User: How can a nanobody grip a site where aromatic and aliphatic side chains lie among charged ones, so that covering the oily surface risks burying polar groups without partners? The target is a YchJ family protein from Pedobacter chitinilyticus.

Target sequence: MICSCSSGKPYAQCCEVYHLKEALPQSAELLMRSRYSAYALHLIDYLWDTTHPAKRQLYNKVDMAQWARANHWLKLEIVSAKKHVVEFKAYYQKGLQQYVHHERSQFKKEKEQWYYFSGDHFH

Starting nanobody: EVQLVESGGGLVQTGGSLRLSCTASGSTDDFALMGWYRQVPGTQYELVAGIRYSGRILYEDSVKGRFTISRDNAKNTLYLQMNSLKPEDTGMYYCAGLYFMRADYSWGQGTQVTVSS

Modelled complex:
Amino acid sequence: MICSCSSGKPYAQCCEVYHLKEALPQSAELLMRSRYSAYALHLIDYLWDTTHPAKRQLYNKVDMAQWARANHWLKLEIVSAKKHVVEFKAYYQKGLQQYVHHERSQFKKEKEQWYYFSGDHFH
Amino acid sequence: EVQLVESGGGLVQTGGSLRLSCTASGSTDDFALMGWYRQVPGTQYELVAGIRYSGRILYEDSVKGRFTISRDNAKNTLYLQMNSLKPEDTGMYYCAGLYFMRADYSWGQGTQVTVSS
Repeated sequence: MICSCSSGKPYAQCCEVYHLKEALPQSAELLMRSRYSAYALHLIDYLWDTTHPAKRQLYNKVDMAQWARANHWLKLEIVSAKKHVVEFKAYYQKGLQQYVHHERSQFKKEKEQWYYFSGDHFH
Repeated sequence: EVQLVESGGGLVQTGGSLRLSCTASGSTDDFALMGWYRQVPGTQYELVAGIRYSGRILYEDSVKGRFTISRDNAKNTLYLQMNSLKPEDTGMYYCAGLYFMRADYSWGQGTQVTVSS
């Protein structure tokens, strides 16, 4: 199957290696792609483990699972990617309504592992 | 992308009541938590009341029994009914929504609540 992160690659040759913890994403962009496909596949532990520890307390895994399952995930567009900052558009559908989440996200690398830290909305 | 606009703040006597409103410009279904924060001068922001995605309601201990959070989904509006107000409740009150896909909030611009003795 084609990877949900919209790379155009098969899943087995894209995000699966990260979801199986056989490798770590080596850039903020790769982490972002792997997190988007994790939402699409409802891999909540992966999302939890890749959220910066200082930010995890804001969330609840049960709520994350319910939300991920309530959405049909369409595509991801990477608008720009820098070392610590990725600007993206995430396309998803709730019932018959389609939505676009446009964000500039901050990522932190700690002990050779990238984590999602925060995001700014576009106005 | 979701804009949050608060209203309903003002000056009130001790023991009085106020009702804050927060209207969202779009769907709030992507919020993991939506609620009211306040900043009292010289302190950090604190969550006053919130509604999680699951519907679970959270209150700060100091407001339990006095404040009631509620949501009208048809009007896309979050409310905070504040009763038995005390001078300690004085502060800037912000509506905020924490997104699932990012570890950050949309914030309103705030509404001032001033409780006089």

Reply: The starting design sets CDR3 against the target's Tyr59, Trp67 and Tyr116, while CDR1 and CDR2 add polar contacts around Trp67. All structures here, and all verdicts on whether binding rises, falls or holds, are computed rather than measured. Numbering is sequential along each chain, not by an antibody scheme.

User: What do the binder mutations p.Arg52Lys and p.Tyr53Phe do in CDR2?

Reply: This mutant is predicted to bind worse, so the starting design remains the current lead. Phe53 keeps tyrosine's contacts with target Asp63, Gln66 and Trp67, and position 52 only grazes the target either way. The contacts do not explain the loss.

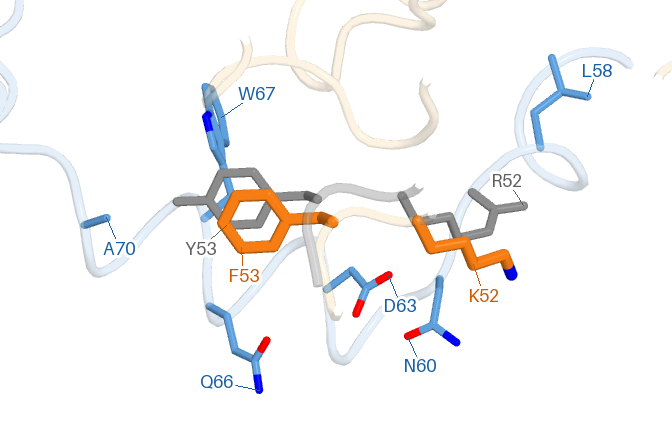
Mutations p.Tyr53Phe and p.Arg52Lys, old side chains gray and new ones orange, with target Leu58, Asn60, Asp63, Gln66 and Trp67 in blue. Throughout, dashed lines are the polar contacts of just the one model drawn; the text follows the consensus of the predictions, so the two can differ.

User: And p.Arg102Leu with p.Ala103Pro, in CDR3?

Reply: The mutant is predicted to bind better and becomes the current lead. Where Arg102 lies against target Gly119 and His121, Leu102 reaches Met32, Phe88 and Tyr116, keeping the backbone hydrogen bond to Tyr59. Pro103 retains target Lys55 and Tyr116 as neighbours and adds Tyr59, though it loses a backbone bond to Tyr116. Hydrophobic burial and a stiffer loop may both contribute.

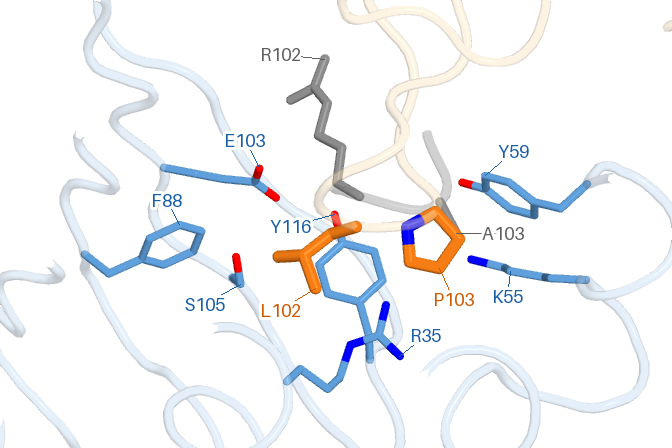
Mutations p.Arg102Leu and p.Ala103Pro among target Lys55, Tyr59, Phe88 and Tyr116.

User: What about p.Arg52Lys with p.Tyr99Leu?

Reply: It is predicted to bind worse, and neither mutation is kept. In the current lead, Arg52 hydrogen-bonds to the backbone of target Leu58, and CDR3's Tyr99 rests against target His101 and His121. These contacts disappear, as do binder Asp104's bonds to target Tyr116 and His121.

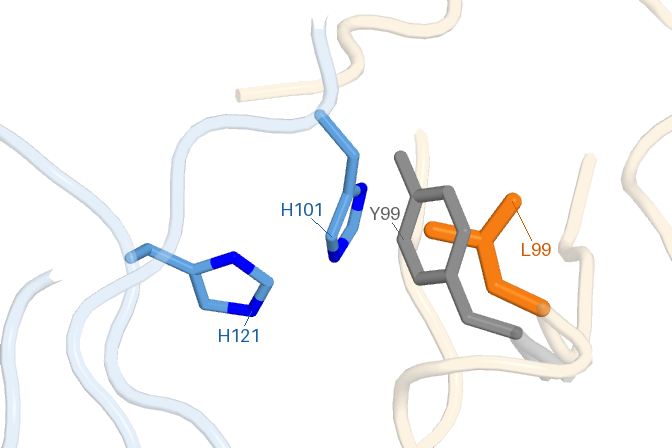
Mutation p.Tyr99Leu beside target His101 and His121.

User: How does p.Tyr53Thr with p.Pro103Phe fare?

Reply: This one is predicted to bind far worse and is dropped. No reliable bound structure emerges. Threonine may be too small to replace a ring against target Trp67, while phenylalanine may crowd proline's place among target Lys55, Tyr59 and Tyr116.

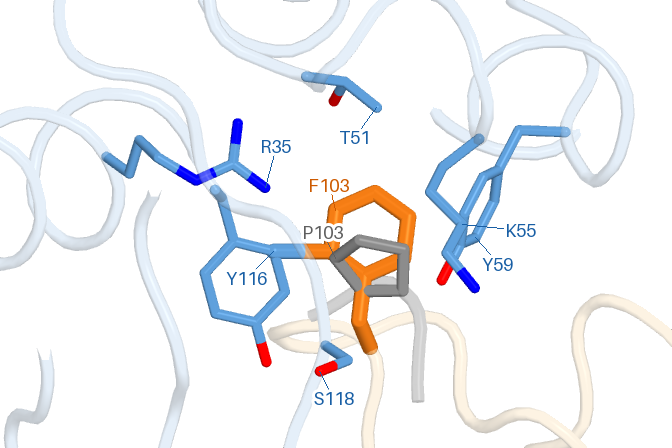
Mutation p.Pro103Phe with target Lys55, Tyr59 and Tyr116.

User: And p.Tyr53Val with p.Leu98Asn?

Reply: Predicted binding is far worse, so the current lead stands. The binder cannot be placed with confidence. Valine removes the ring lying along the target's Asp63, Gln66 and Trp67, and asparagine puts a polar amide where CDR3's Leu98 meets target Leu58 and Tyr59. Either could be costly.

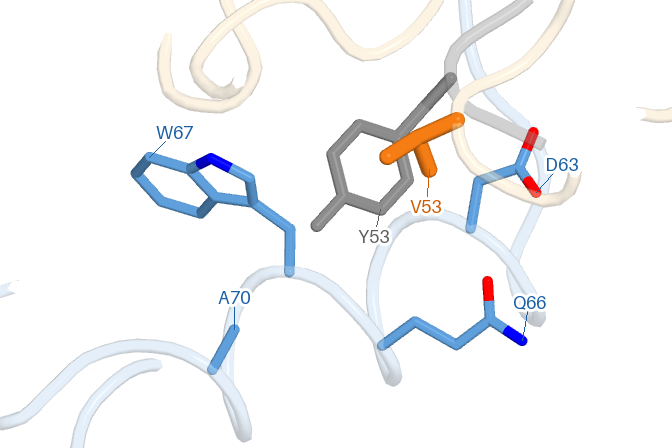
Mutation p.Tyr53Val near target Asp63, Gln66 and Trp67.

User: What happens with p.Asp30Phe in CDR1 and p.Asp104Thr in CDR3?

Reply: The mutant is predicted to bind worse and is set aside. Phe30 touches the target's Tyr92 and Tyr99, but gives up aspartate's salt bridge to Lys94 and hydrogen bonds to Trp67 and Tyr92. Thr104 removes a negative charge near target Glu103, yet loses the bonds to Tyr116 and His121. The lost polar contacts plausibly outweigh that relief.

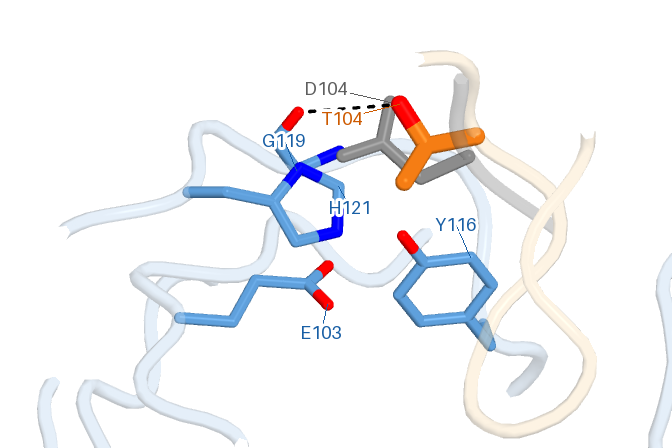
Mutation p.Asp104Thr with target Glu103, Tyr116 and His121.

User: What of p.Phe100Ile with p.Tyr105Arg, both in CDR3?

Reply: They give a mutant predicted to bind far worse, and are discarded. Its bound arrangement is uncertain. In the current lead, Phe100 nestles among target Tyr59, Asp63, Met64 and Trp67, whereas Tyr105 only brushes the surface. That makes losing Phe100 the likelier cause, though it is not isolated.

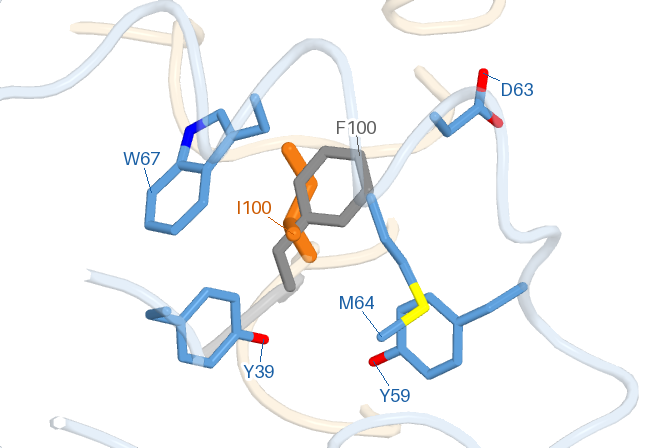
Mutation p.Phe100Ile among target Tyr39, Tyr59, Met64 and Trp67.

User: And p.Leu102Ser with p.Ser106Asp?

Reply: Predicted binding is about the same, and the current lead is retained. Ser102 gives up target Met32 and Phe88 but hydrogen-bonds to Glu103. Further along CDR3, Asp106 bonds to target His121, where serine has no steady contact. New polar contacts may offset the lost hydrophobic ones.

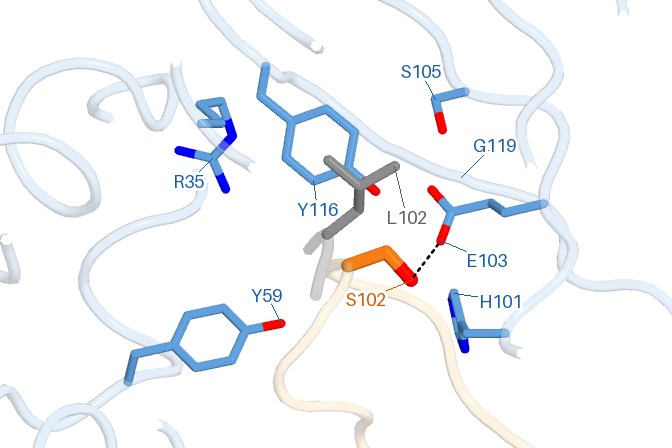
Mutation p.Leu102Ser with target Tyr59, Glu103 and Tyr116.

User: How about p.Phe100Asn with p.Pro103Gln?

Reply: This mutant is predicted to bind far worse and goes no further. Without a trustworthy complex, the reason is an inference: flexible amides probably substitute poorly for the nonpolar rings that both touch target Tyr59.

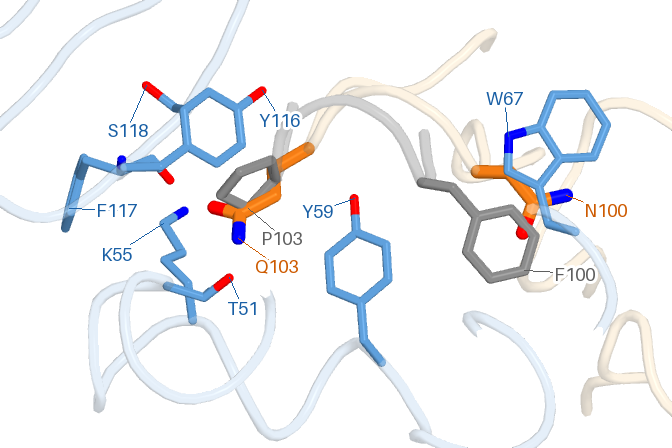
Mutations p.Pro103Gln and p.Phe100Asn with target Lys55, Tyr59, Trp67 and Tyr116.

User: What follows from p.Tyr99Gln with p.Leu102Gly?

Reply: Binding is predicted to be far worse, so neither carries forward. Both positions keep their backbone bonds to target Tyr59, but Gln99 loses target His101, and Gly102 has no side chain to offer Met32, Phe88 or Tyr116. Glycine may also loosen the loop.

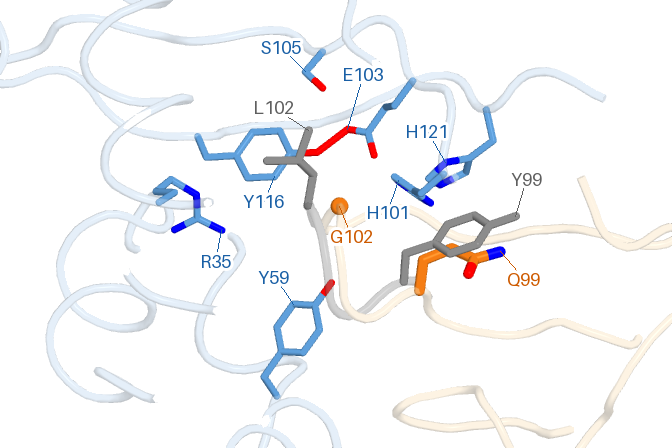
Mutations p.Leu102Gly and p.Tyr99Gln with target Tyr59, His101, Tyr116 and His121.

User: And p.Tyr53Arg with p.Tyr105Leu?

Reply: The current lead stays, as this mutant is predicted to bind far worse. It has no dependable placement on the target. Arginine could in principle pair with target Asp63, but may not reproduce tyrosine's fit against Trp67. A cost from Leu105 cannot be excluded.

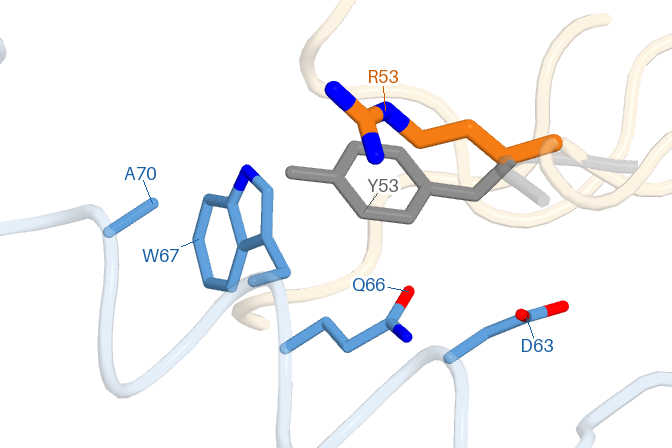
Mutation p.Tyr53Arg near target Asp63, Gln66 and Trp67.

User: What about removing hydroxyls, with p.Tyr99Phe and p.Tyr105Phe?

Reply: The result is predicted to bind worse, and both tyrosines stay. Phe105 settles against target Leu58, but Phe99 loses target His101 and His121, and binder Asp104 loses its hydrogen bonds. The Leu99 mutant shows these losses too, suggesting that Tyr99's hydroxyl helps organize this region.

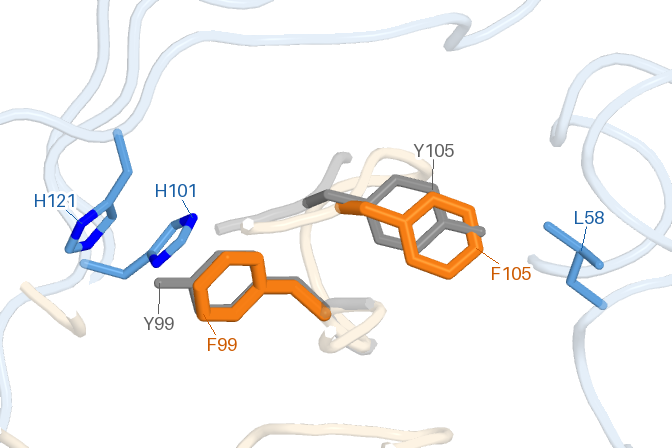
Mutations p.Tyr99Phe and p.Tyr105Phe with target Leu58, His101 and His121.

User: How does p.Ser54Gly with p.Phe100Tyr do?

Reply: It is predicted to bind far worse and is not kept. No convincing complex is found. The added hydroxyl may not fit Phe100's space by target Met64 and Trp67. Ser54 only skims target Asp63, although glycine there could make CDR2 more mobile.

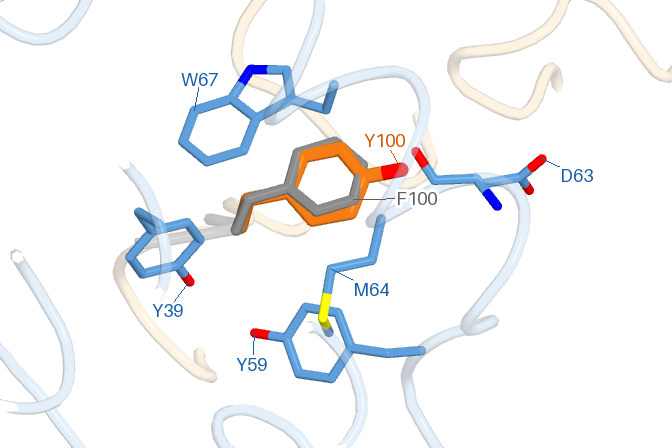
Mutation p.Phe100Tyr among target Tyr39, Tyr59, Met64 and Trp67.

User: And p.Met101Leu with p.Asp104Thr, in CDR3?

Reply: This mutant is predicted to bind better and takes over as the current lead. Leu101 trades methionine's contacts with target Trp67, Trp73 and Ala90 for Tyr39, His101 and a backbone bond to Arg35. Thr104 removes the like charge near target Glu103 and here keeps a hydrogen bond to Tyr116. Since Thr104 also appears in the unfavorable mutant with Phe30, the accompanying mutation evidently matters.

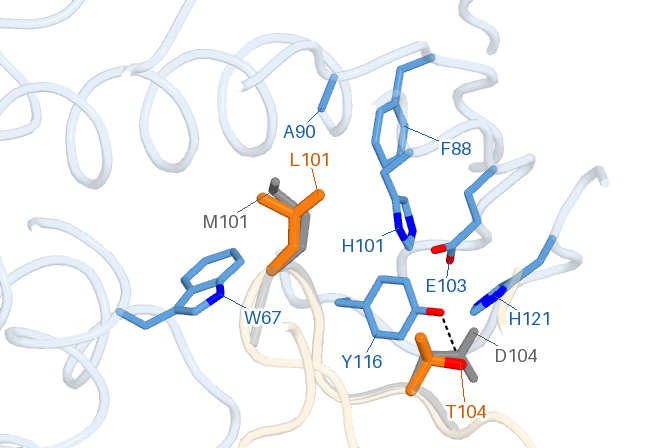
Mutations p.Met101Leu and p.Asp104Thr with target Trp67, His101, Glu103 and Tyr116.

User: What does p.Leu98Pro with p.Leu101Lys do?

Reply: It is predicted to bind far worse, so both leucines remain. The complex is too uncertain to read. Proline may distort CDR3 beside target Leu58 and Tyr59, and lysine would bring a charge into largely aromatic surroundings.

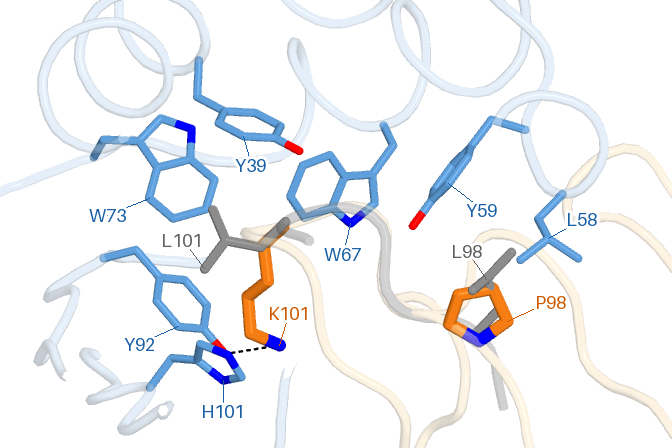
Mutations p.Leu101Lys and p.Leu98Pro with target Tyr39, Leu58, Tyr59, Trp67 and Trp73.

User: And p.Arg56Glu in CDR2 with p.Leu102Val?

Reply: Predicted binding is better, making this the current lead. Val102 keeps target Phe88 and Tyr116, though not Met32 or the backbone bond to Tyr59. Glu56 only grazes target Asn60, where arginine has no steady contact. Elsewhere, binder Thr104 and Ser54 gain hydrogen bonds to target Glu103 and Asp63 respectively, while binder Leu101 loses target Arg35 and Tyr39. The loops may be resettling, but neither mutation can be credited alone.

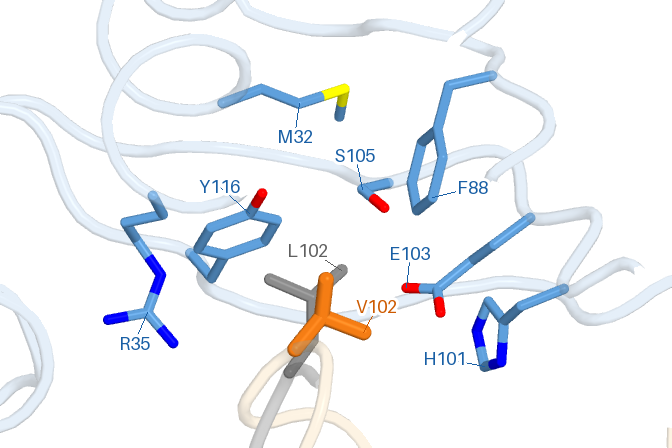
Mutation p.Leu102Val with target Met32, Phe88, Glu103 and Tyr116.

User: Which design comes out best overall?

Reply: That one, which is predicted to bind far better than the start. It carries p.Arg56Glu, p.Met101Leu, p.Arg102Val, p.Ala103Pro and p.Asp104Thr.

Final nanobody: EVQLVESGGGLVQTGGSLRLSCTASGSTDDFALMGWYRQVPGTQYELVAGIRYSGEILYEDSVKGRFTISRDNAKNTLYLQMNSLKPEDTGMYYCAGLYFLVPTYSWGQGTQVTVSS

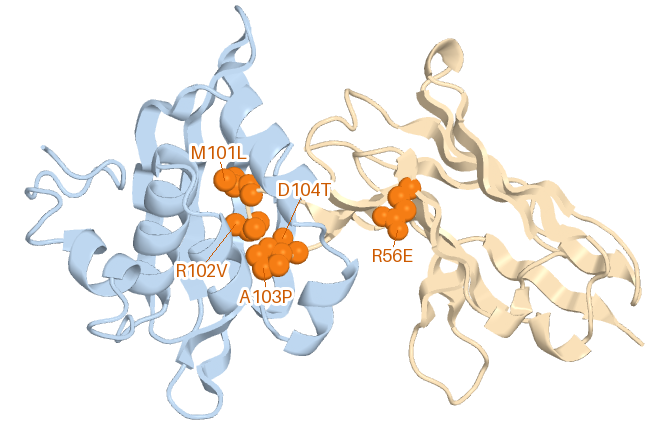
The final complex, target pale blue and binder pale orange, with side chains that differ from the start as orange spheres.

User: So what does this target want from a binder?

Reply: The predictions favor a largely hydrophobic CDR3. Binder Leu98 covers target Leu58 and Tyr59, Tyr99 meets target His101 and His121, Phe100 sits against target Met64 and Trp67, and Leu101 reaches target Trp67 and Trp73. A compact aliphatic residue at binder position 102 suits target Phe88 and Tyr116, although serine is tolerated alongside Asp106. Proline is favored at 103, followed by a neutral threonine that can hydrogen-bond to target Glu103.

Around this core, they favor keeping binder Asp30 for target Lys94, Trp67 and Tyr92, binder Arg52 for the target backbone at Gln57 and Leu58, and binder Tyr53 against target Asp63 and Trp67.

They disfavor mutants that replace binder Tyr53, Leu98, Tyr99 or Phe100, even with a similar ring at the aromatic positions, and those with lysine at 101, glycine at 102 or a larger side chain at 103. Because every mutant pairs mutations, these preferences for single positions remain inferences.